# Fitting a nanobody to a mixed strand-and-helix surface on a restriction endonuclease

The target is a bacterial restriction endonuclease, a member of a family of enzymes that cut DNA; the sequence used may be only one domain of it. The site poses a mixed chemical problem. A strand offers its backbone for pairing, a nearby helix presents greasy side chains beside polar ones, and lysines and acids are scattered around both. A binder has to bury apolar surface, keep its backbone in register with the strand, and place each charge opposite its partner rather than its twin. The binder is a nanobody, numbered here sequentially along the chain.

Everything below, structures and binding changes alike, comes from a computer model judging predicted interfaces; nothing was measured at the bench.

Target sequence: MKKEWDKTQDWFWEGNIQEKIANYMEITEGFKVTEKANTESKKQGPDIKGEKDGKYRIVAIKGYPSDKYTANFPGGKKGEKKRTNPNTQARHWFSEALVEILLRKCSDPNIEIALGFPYFKVYENLVERITWLRSKVGISCYFVKEAGEVIYLHSD

Starting nanobody: QVQLQESGGGLVQAGGSLRLSCAASGNISNFISVGWYRQAPGKERELVASINNDGTANYADSVKGRFTISRDNAKNTVYLQMNSLKPEDTAVYYCAAVVMLNSVSGRRAIYTLIYWGQGTQVTVSS

Modelled complex:
Amino acid sequence: MKKEWDKTQDWFWEGNIQEKIANYMEITEGFKVTEKANTESKKQGPDIKGEKDGKYRIVAIKGYPSDKYTANFPGGKKGEKKRTNPNTQARHWFSEALVEILLRKCSDPNIEIALGFPYFKVYENLVERITWLRSKVGISCYFVKEAGEVIYLHSD
Amino acid sequence: QVQLQESGGGLVQAGGSLRLSCAASGNISNFISVGWYRQAPGKERELVASINNDGTANYADSVKGRFTISRDNAKNTVYLQMNSLKPEDTAVYYCAAVVMLNSVSGRRAIYTLIYWGQGTQVTVSS
């Protein structure tokens, strides 16, 4: 039997991205990570919440859409390549993450807010396009590359 | 490429002590931070202790006062002294090291990579 594809094996799956960013926050930045969303439960809340020196940081994280079906659907079988461009879904996911952190900042202006994504061109371009907003609001960004490198972009 | 090799794990009775060692290829004085994670069966990997290159150490609340992290730059080794061990300390312990990579964009961006050891089993019996 050849190995069967599962979305959690993709380096860009949201859970894998969350783990890398949480580790970076802990061992590199010195945060105590107090909350991580359970990717199986689909529970609402911050993907990561960390505390350092009396300040909190909230990170909204999205993976990158698989170019394969994640379940059996009409017109496709789990593991088969999709016909649609994943960047369309990725732009929606970016928008969801951005709105989430902005709403949390509005509710508590003293928190630090950040975005987290796998390092795909669509995400890099969108983060660059909101540079003015990130500077004015104080939004940092984490990118995770396939080999596991973490890129931290300051808000300023 | 950095390689990390853990040693010092084993079986110990509750209340006992173990000293974990993490030998690194390359010069650990160049790492931003080094530390120990642990993972018990069915649980997520968690940070146990870390020490940055200026000597500042951080500990998980569950081990504070019982565990001590240290580094010996001359021996290129990081240690975790584990005292007053409890059955809940049973886990595979992983050494981790953070290396700063050069910036590609020249912006206010920090590029890092975390290197991991293969892990060493610590089992604390009651």
């Amino acid at each position: 039997m050849k190995k069967e594809w599962d979305k959690t094996q993709d380096w860009f799956w949201e859970g894998n991205i969350q783990e890398k960013i949480a580790n970076y926050m802990e061992i590199t930045e010195g945060f105590k990570v107090t909350e991580k969303a359970n990717t199986e439960s689909k529970k609402q809340g911050p993907d990561i919440k960390g505390e350092k020196d009396g300040k909190y940081r909230i990170v909204a994280i999205k993976g990158y859409p698989s170019d394969k079906y994640t379940a059996n659907f009409p017109g496709g079988k789990k593991g088969e390549k999709k016909r649609t461009n994943p960047n369309t879904q990725a732009r929606h996911w970016f928008s969801e993450a951005l709105v989430e952190i902005l709403l949390r900042k509005c509710s508590d202006p003293n928190i630090e807010i950040a975005l987290g994504f796998p390092y795909f061109k669509v995400y890099e371009n969108l983060v660059e396009r909101i540079t003015w907003l990130r500077s004015k609001v104080g939004i940092s960004c984490y990118f995770v590359k396939e080999a596991g490198e973490v890129i931290y972009l300051h808000s300023d | 490429q950095v390689q990390l090799q853990e040693s010092g794990g084993g079986l110990v009775q509750a209340g006992g002590s173990l000293r974990l060692s993490c030998a690194a290829s390359g010069n650990i004085s160049n790492f931003i931070s080094v530390g120990w994670y642990r993972q018990a069966p069915g649980k997520e990997r968690e940070l146990v202790a870390s020490i940055n290159n200026d000597g500042t150490a951080n500990y998980a609340d569950s081990v504070k006062g019982r565990f001590t992290i240290s580094r010996d730059n001359a021996k290129n080794t990081v240690y975790l002294q584990m005292n007053s061990l409890k059955p809940e300390d049973t886990a595979v312990y992983y050494c981790a090291a953070v290396v700063m990579l050069n910036s590609v964009s020249g912006r206010r961006a920090i590029y890092t990579l975390i290197y991991w050891g293969q892990g060493t089993q610590v089992t604390v019996s009651s």

In the starting design, the third loop (CDR3) does most of the work. Binder residues R108, I110 and T112 pair backbone to backbone with target H154, Y152 and V150. Binder V98 and I114 cover the target helix around N23, I27 and T28. From the framework, binder Y37 bonds to the backbone of target N23 and to E26, while binder E44 and D61 form salt bridges with target K36 and K32. Each design below was built on the best one so far, called the parent.

## 1. A109W/I110T

Both changes fell in CDR3. Binder A109 only grazed target Y152 and L153. Its neighbor I110 paired through its backbone with Y152 and laid its side chain against H154.

Looking at A109W/I110T, the predicted binding verdict was strongly unfavorable, and the starting design remained the parent. The model could not settle on a believable placement for the pair, so there are no new contacts to read. A bulky indole replacing a methyl group may have been too large for the space, but the two changes cannot be separated.

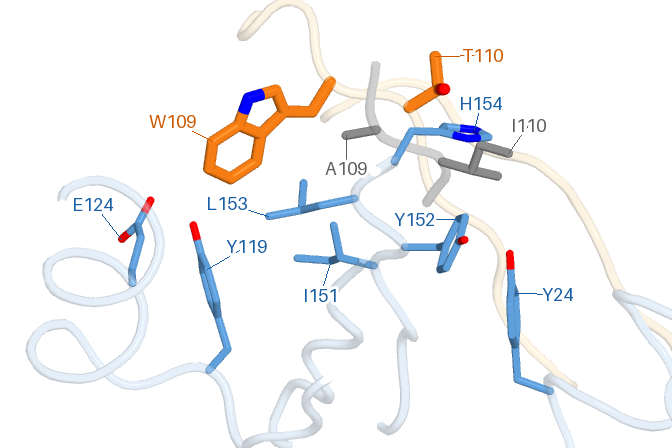
Close-up of A109W and I110T laid onto the earlier design's pose, old side chains gray, new ones orange and target residues blue, including Y119, Y152, L153 and H154. Here and below, any dashes link polar atoms that lie close in one sampled model; some don't hold up in repeat predictions, and the text doesn't count them.

## 2. S50R/A96G/A109P

Here S50 in CDR2 and A96 in CDR3 both lightly brushed target I27, while A109 again skimmed Y152 and L153. The changes brought in a long cation, removed a methyl group and added a rigid proline.

Versus the parent, the triple variant was probably much the weaker binder, and it was not carried forward. No trustworthy pose emerged. Placing arginine's charge near an isoleucine is one plausible cost, though any of the three changes could be responsible.

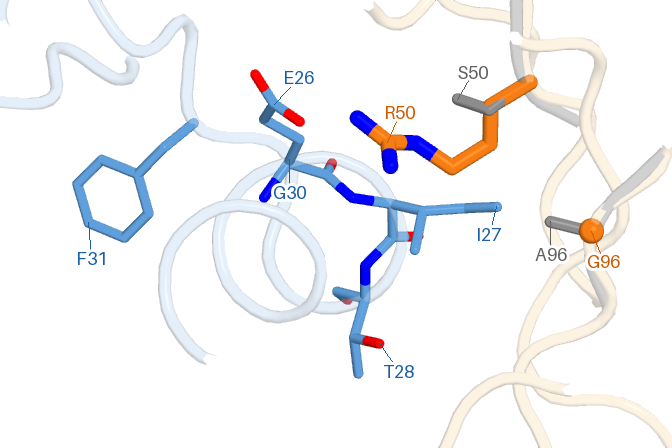
Close-up of S50R and A96G laid onto the earlier design's pose, with target residues E26, I27, T28, G30 and F31.

## 3. L101D

Binder L101, in CDR3, rested against target E149. This single change swapped its apolar side chain for a shorter, negatively charged one.

It was binding to the target that was assessed for L101D, and the variant was predicted to bind far less strongly than the parent, which stayed in place. The modelled complex lost its definition. The likely reason is charge: an aspartate here would face a glutamate, and like charges repel.

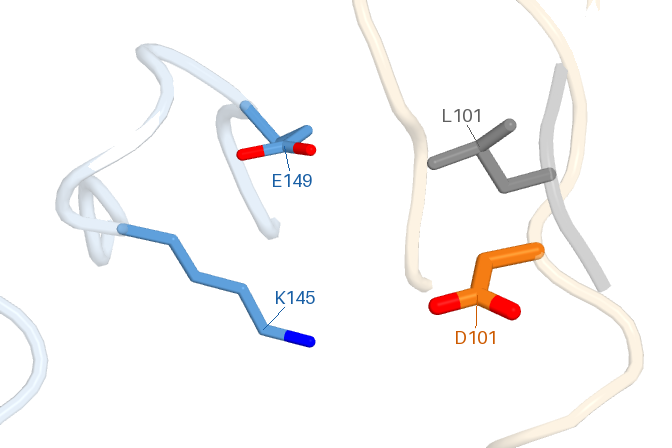
Close-up of L101D with target residues K145 and E149.

## 4. T112S

Binder T112, also in CDR3, touched target Y24 with its side chain and paired through its backbone with V150. Serine keeps the hydroxyl but drops a methyl group.

Looking at T112S, the predicted verdict was unfavorable, by a plain margin rather than a collapse, and the parent was kept. The backbone pairing with V150 survived, but the contact with Y24 disappeared, as did that of binder R108 against target D156. The missing methyl probably accounts for the lost touch on the tyrosine.

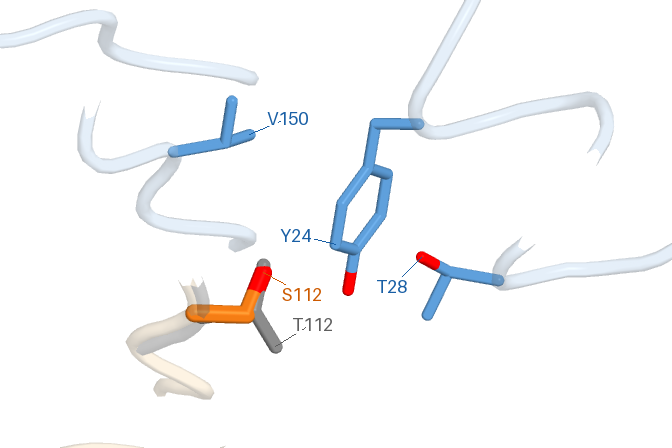
Close-up of T112S with target residues Y24, T28 and V150.

## 5. S33A

Binder S33, in CDR1, sat against target I27 and also used its side chain to hydrogen-bond to that residue's backbone. Alanine can do the first job but not the second.

Versus the parent, the S33A variant was probably the stronger binder, and it became the new parent. A33 still lay against I27, now without the hydrogen bond. A plausible reading is that a small apolar side chain suits the isoleucine better than a hydroxyl does, enough to outweigh the lost bond.

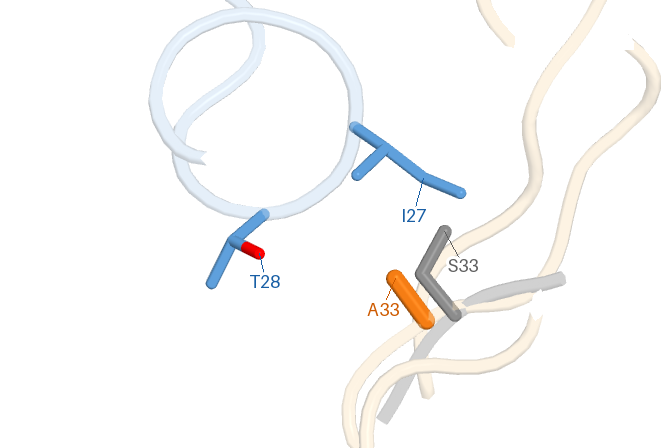
Close-up of S33A with target residues I27 and T28.

## 6. I32D/L113V/I114E

Three apolar binder residues changed together. I32 in CDR1 lightly touched target T28; L113 in CDR3 lay over G148 and E149; and I114, next along, was set against N23. Two of the replacements were acids.

It was again binding that was assessed, and the triple variant was expected to bind far less strongly than the parent, so the S33A design stayed. The model found no reliable arrangement. Putting two negative charges where apolar side chains had been is the likeliest problem, but the trio does not show which change mattered most.

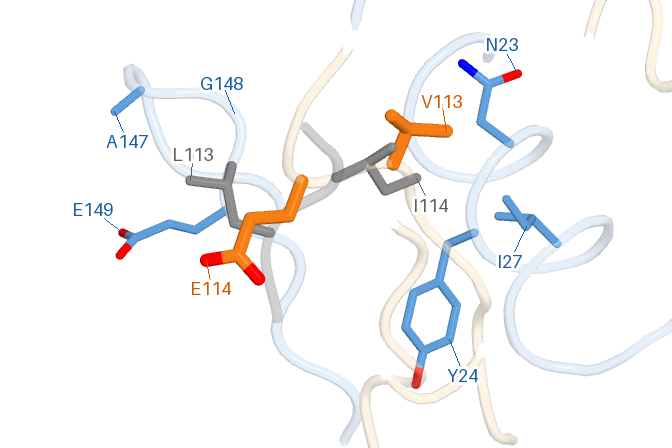
Close-up of L113V and I114E laid onto the earlier design's pose, with target residues N23, Y24, I27, A147, G148 and E149.

## 7. N58V/R107Y/I110L

Binder N58, in CDR2, made slight contact with target G30. In CDR3, R107 formed a salt bridge with E124, and I110 contributed its backbone pairing with Y152 and its side-chain contact with H154.

Looking at N58V/R107Y/I110L, the predicted verdict was strongly unfavorable, and the parent did not change. The binder shifted on the target, none of the three new side chains held a stable contact, and neighboring R108 lost its side-chain contacts with H154 and D156, including the salt bridge to D156. Tyrosine cannot replace arginine's charge opposite E124, which may have contributed, though the combination leaves the cause open.

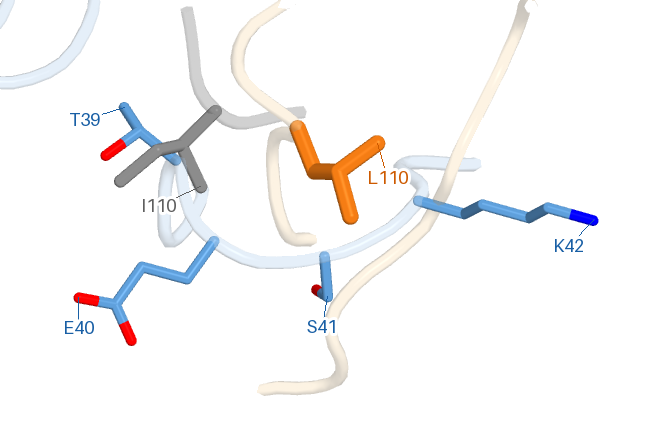
Close-up of I110L with the old binder laid onto the new pose, with target residues T39, E40, S41 and K42.

## 8. I114N

This design changed I114 alone. The isoleucine sat against target N23; asparagine is somewhat smaller and carries a polar amide.

Versus the parent, the I114N variant was probably much the weaker binder, and it was set aside. The model no longer gave a dependable pose. Since this was a single change, the loss belongs to this position, and the likely reason is that a polar group replaced an apolar one in the contact.

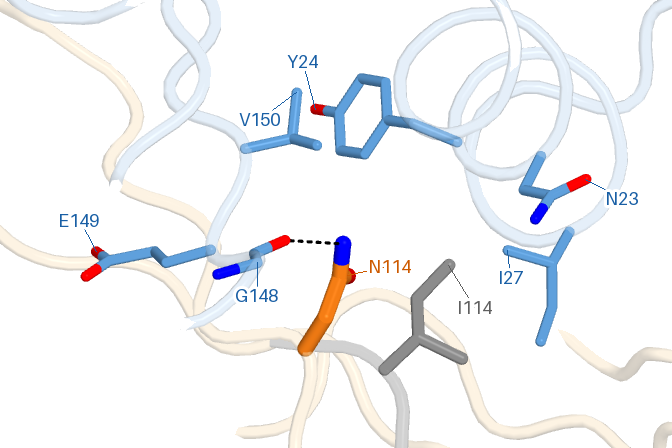
Close-up of I114N with target residues N23, Y24, I27, G148, E149 and V150.

## 9. Y111F

Binder Y111, in CDR3, laid its ring against target I151. Phenylalanine keeps the ring and loses only the hydroxyl.

Binding to the target was assessed once more, and Y111F was predicted to bind about as strongly as the parent, which was retained. F111 still covered I151, although nearby I110 lost its contact with H154. The tyrosine hydroxyl had no listed partner on the target, so its removal probably cost little.

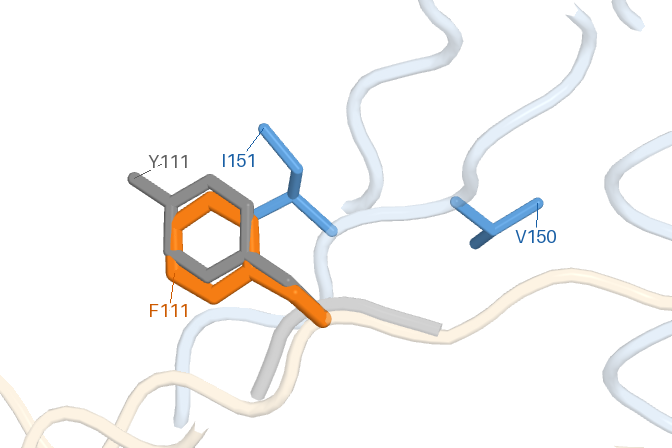
Close-up of Y111F with target residues V150 and I151.

## 10. V34L

Binder V34, in CDR1, just reached target I27. Leucine is slightly larger and equally apolar.

Looking at V34L, the predicted verdict was neutral, and the parent stayed. L34 made the same marginal contact with I27. One apolar side chain had replaced another at the rim of the contact, which fits the lack of any real change.

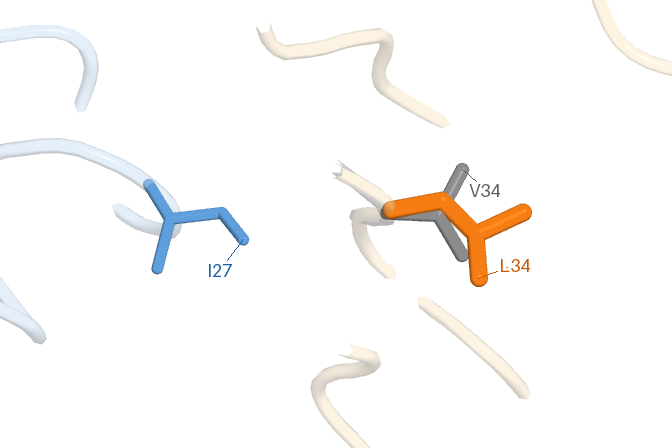
Close-up of V34L with target residue I27.

## 11. V34M/R107G

Position 34 changed again, this time to methionine, together with R107. In the parent, that arginine held its salt bridge with target E124; glycine has no side chain to hold anything.

Versus the parent, the V34M/R107G variant was probably the stronger binder, and it became the new parent. M34 still only brushed I27, and G107 came lightly against H154. On paper the interface shrank: the salt bridge to E124 went, R108 lost its salt bridge with D156 and its contact with H154, and I110 also came away from H154. The contacts do not explain the gain, and the pair does not reveal which change earned it.

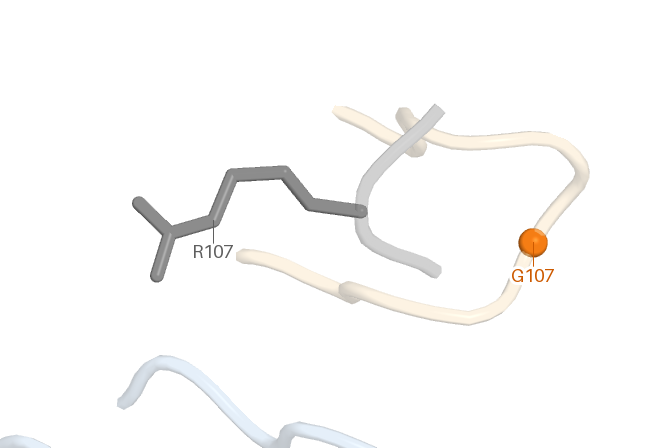
Close-up of R107G with the old binder laid onto the new pose, where no target residue is close enough to be drawn.

## 12. A33E

Binder A33, the alanine introduced earlier, lay against target I27. Glutamate is longer and negatively charged.

It was binding to the target that was assessed for A33E, and the variant was predicted to bind far less strongly than the parent, which was kept. No credible pose was recovered. Placing a charge against an isoleucine is unfavorable, and the added length may also have been hard to fit.

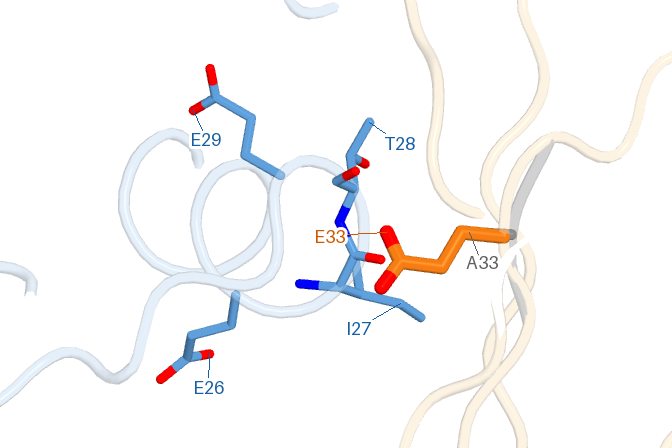
Close-up of A33E laid onto the earlier design's pose, with target residues E26, I27, T28 and E29.

## 13. I32L/A109R/Y111E

Binder I32 made slight contact with target T28, A109 skimmed Y152 and L153, and Y111 covered I151. The changes kept position 32 apolar and introduced a positive and a negative charge into CDR3.

Looking at I32L/A109R/Y111E, the predicted verdict was favorable, and this design became the parent. L32 behaved much as I32 had. R109 hydrogen-bonded to Y119 and lay along I151 and L153, while E111 formed a salt bridge with K145, despite sitting close to the like-charged E149. The new polar partners probably helped, but credit cannot be divided among the three changes.

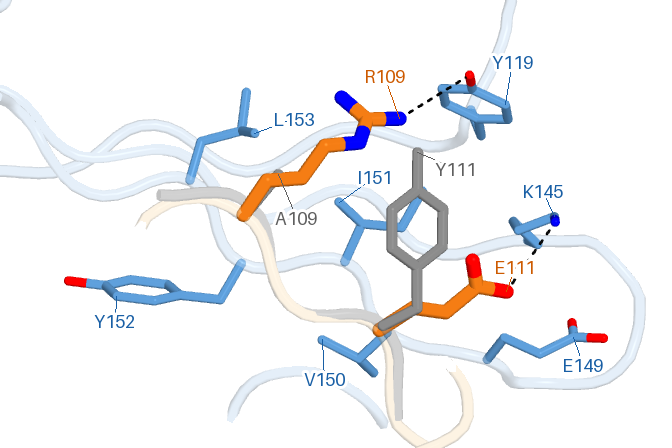
Close-up of A109R and Y111E with target residues Y119, K145, E149, V150, I151, Y152 and L153.

## 14. V104S/T112S

Binder V104, in CDR3, had no lasting contact with the target. T112 again touched Y24 and paired through its backbone with V150.

Versus the parent, the V104S/T112S variant was probably an equally good binder, so the parent stood. S112 kept the pairing with V150 but not the contact with Y24. L32 settled against T28, while R109 lost its bond to Y119 and E111 its contact with E149. T112S alone had looked worse in the starting design; whether the new surroundings or V104S offset that cost is unclear.

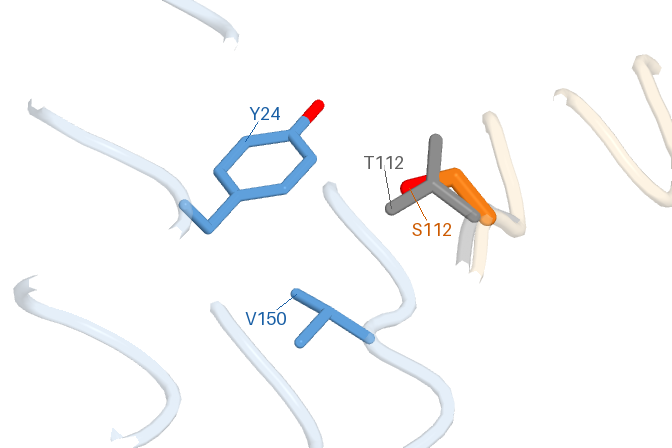
Close-up of T112S with target residues Y24 and V150.

## 15. I114A

Binder I114 now lay against both N23 and I27 of the target. Alanine is still apolar but much smaller.

It was binding that was assessed here too, and I114A was expected to bind far less strongly than the parent, which remained unchanged. The model lost its confident placement. Because alanine preserves the apolar character, the likely loss is bulk.

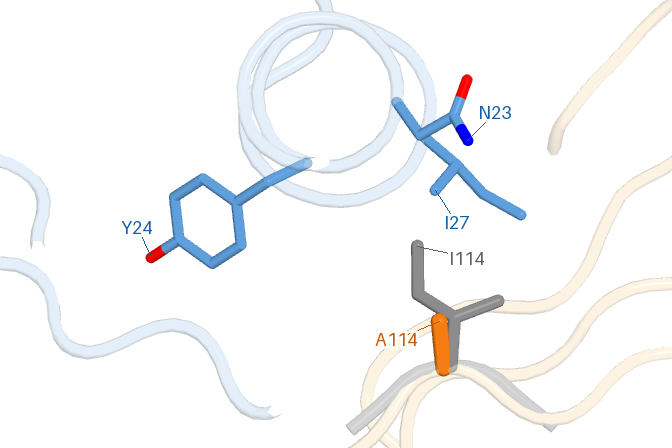
Close-up of I114A laid onto the earlier design's pose, with target residues N23, Y24 and I27.

## The final design

The best design was the one from I32L/A109R/Y111E, which also carries S33A and V34M/R107G. It was predicted to bind far better than the starting nanobody, through a confidently modelled interface.

Final nanobody: QVQLQESGGGLVQAGGSLRLSCAASGNISNFLAMGWYRQAPGKERELVASINNDGTANYADSVKGRFTISRDNAKNTVYLQMNSLKPEDTAVYYCAAVVMLNSVSGGRRIETLIYWGQGTQVTVSS

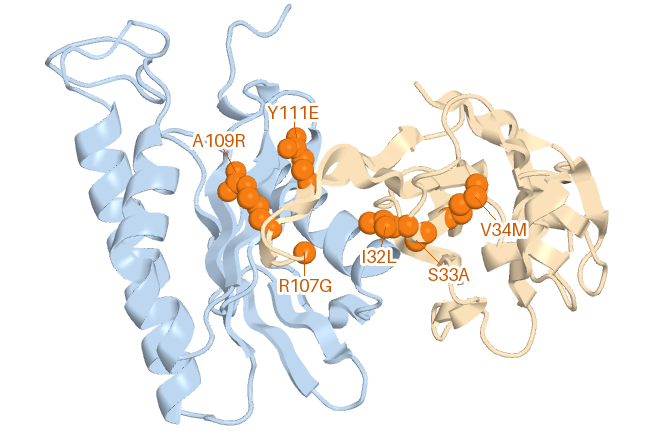
The whole final complex, target pale blue and binder pale orange, with the side chains that differ from the start as orange spheres.

## What this target wants from a binder

The predictions favor an apolar core over the target helix. Binder position 114 is the clearest case: it wants isoleucine's bulk and greasiness against N23 and I27, since asparagine and alanine each failed alone, and glutamate failed in company. Position 33 wants something small and apolar against I27; alanine beat serine, and glutamate was strongly disfavored. Position 34 is more forgiving, with valine and leucine about equal and methionine tested only alongside R107G.

Along the target strand, the backbone pairing of binder residues 108, 110 and 112 with H154, Y152 and V150 recurs in the final model and looks worth protecting. Threonine is the safer choice at 112, where serine's cost depended on context. At 110, threonine and leucine appeared only in failed combinations, so isoleucine is the cautious choice.

Charge should be matched locally. Position 101 should stay apolar beside E149, where aspartate failed. Arginine at 109 and glutamate at 111 found partners in Y119 and K145, though their benefit was seen only together and with I32L; tyrosine and phenylalanine were equivalent at 111. Tryptophan and proline at 109 failed, but always with other changes. The framework contacts of Y37, E44 and D61 with N23, E26, K36 and K32 were never varied, so their value is presumed rather than tested.

What to avoid, then, is charge against I27, an acid at 101 facing E149, and any trimming of I114. Contact counting also has limits: S33A and V34M/R107G both gave up bonds and were still predicted to improve binding.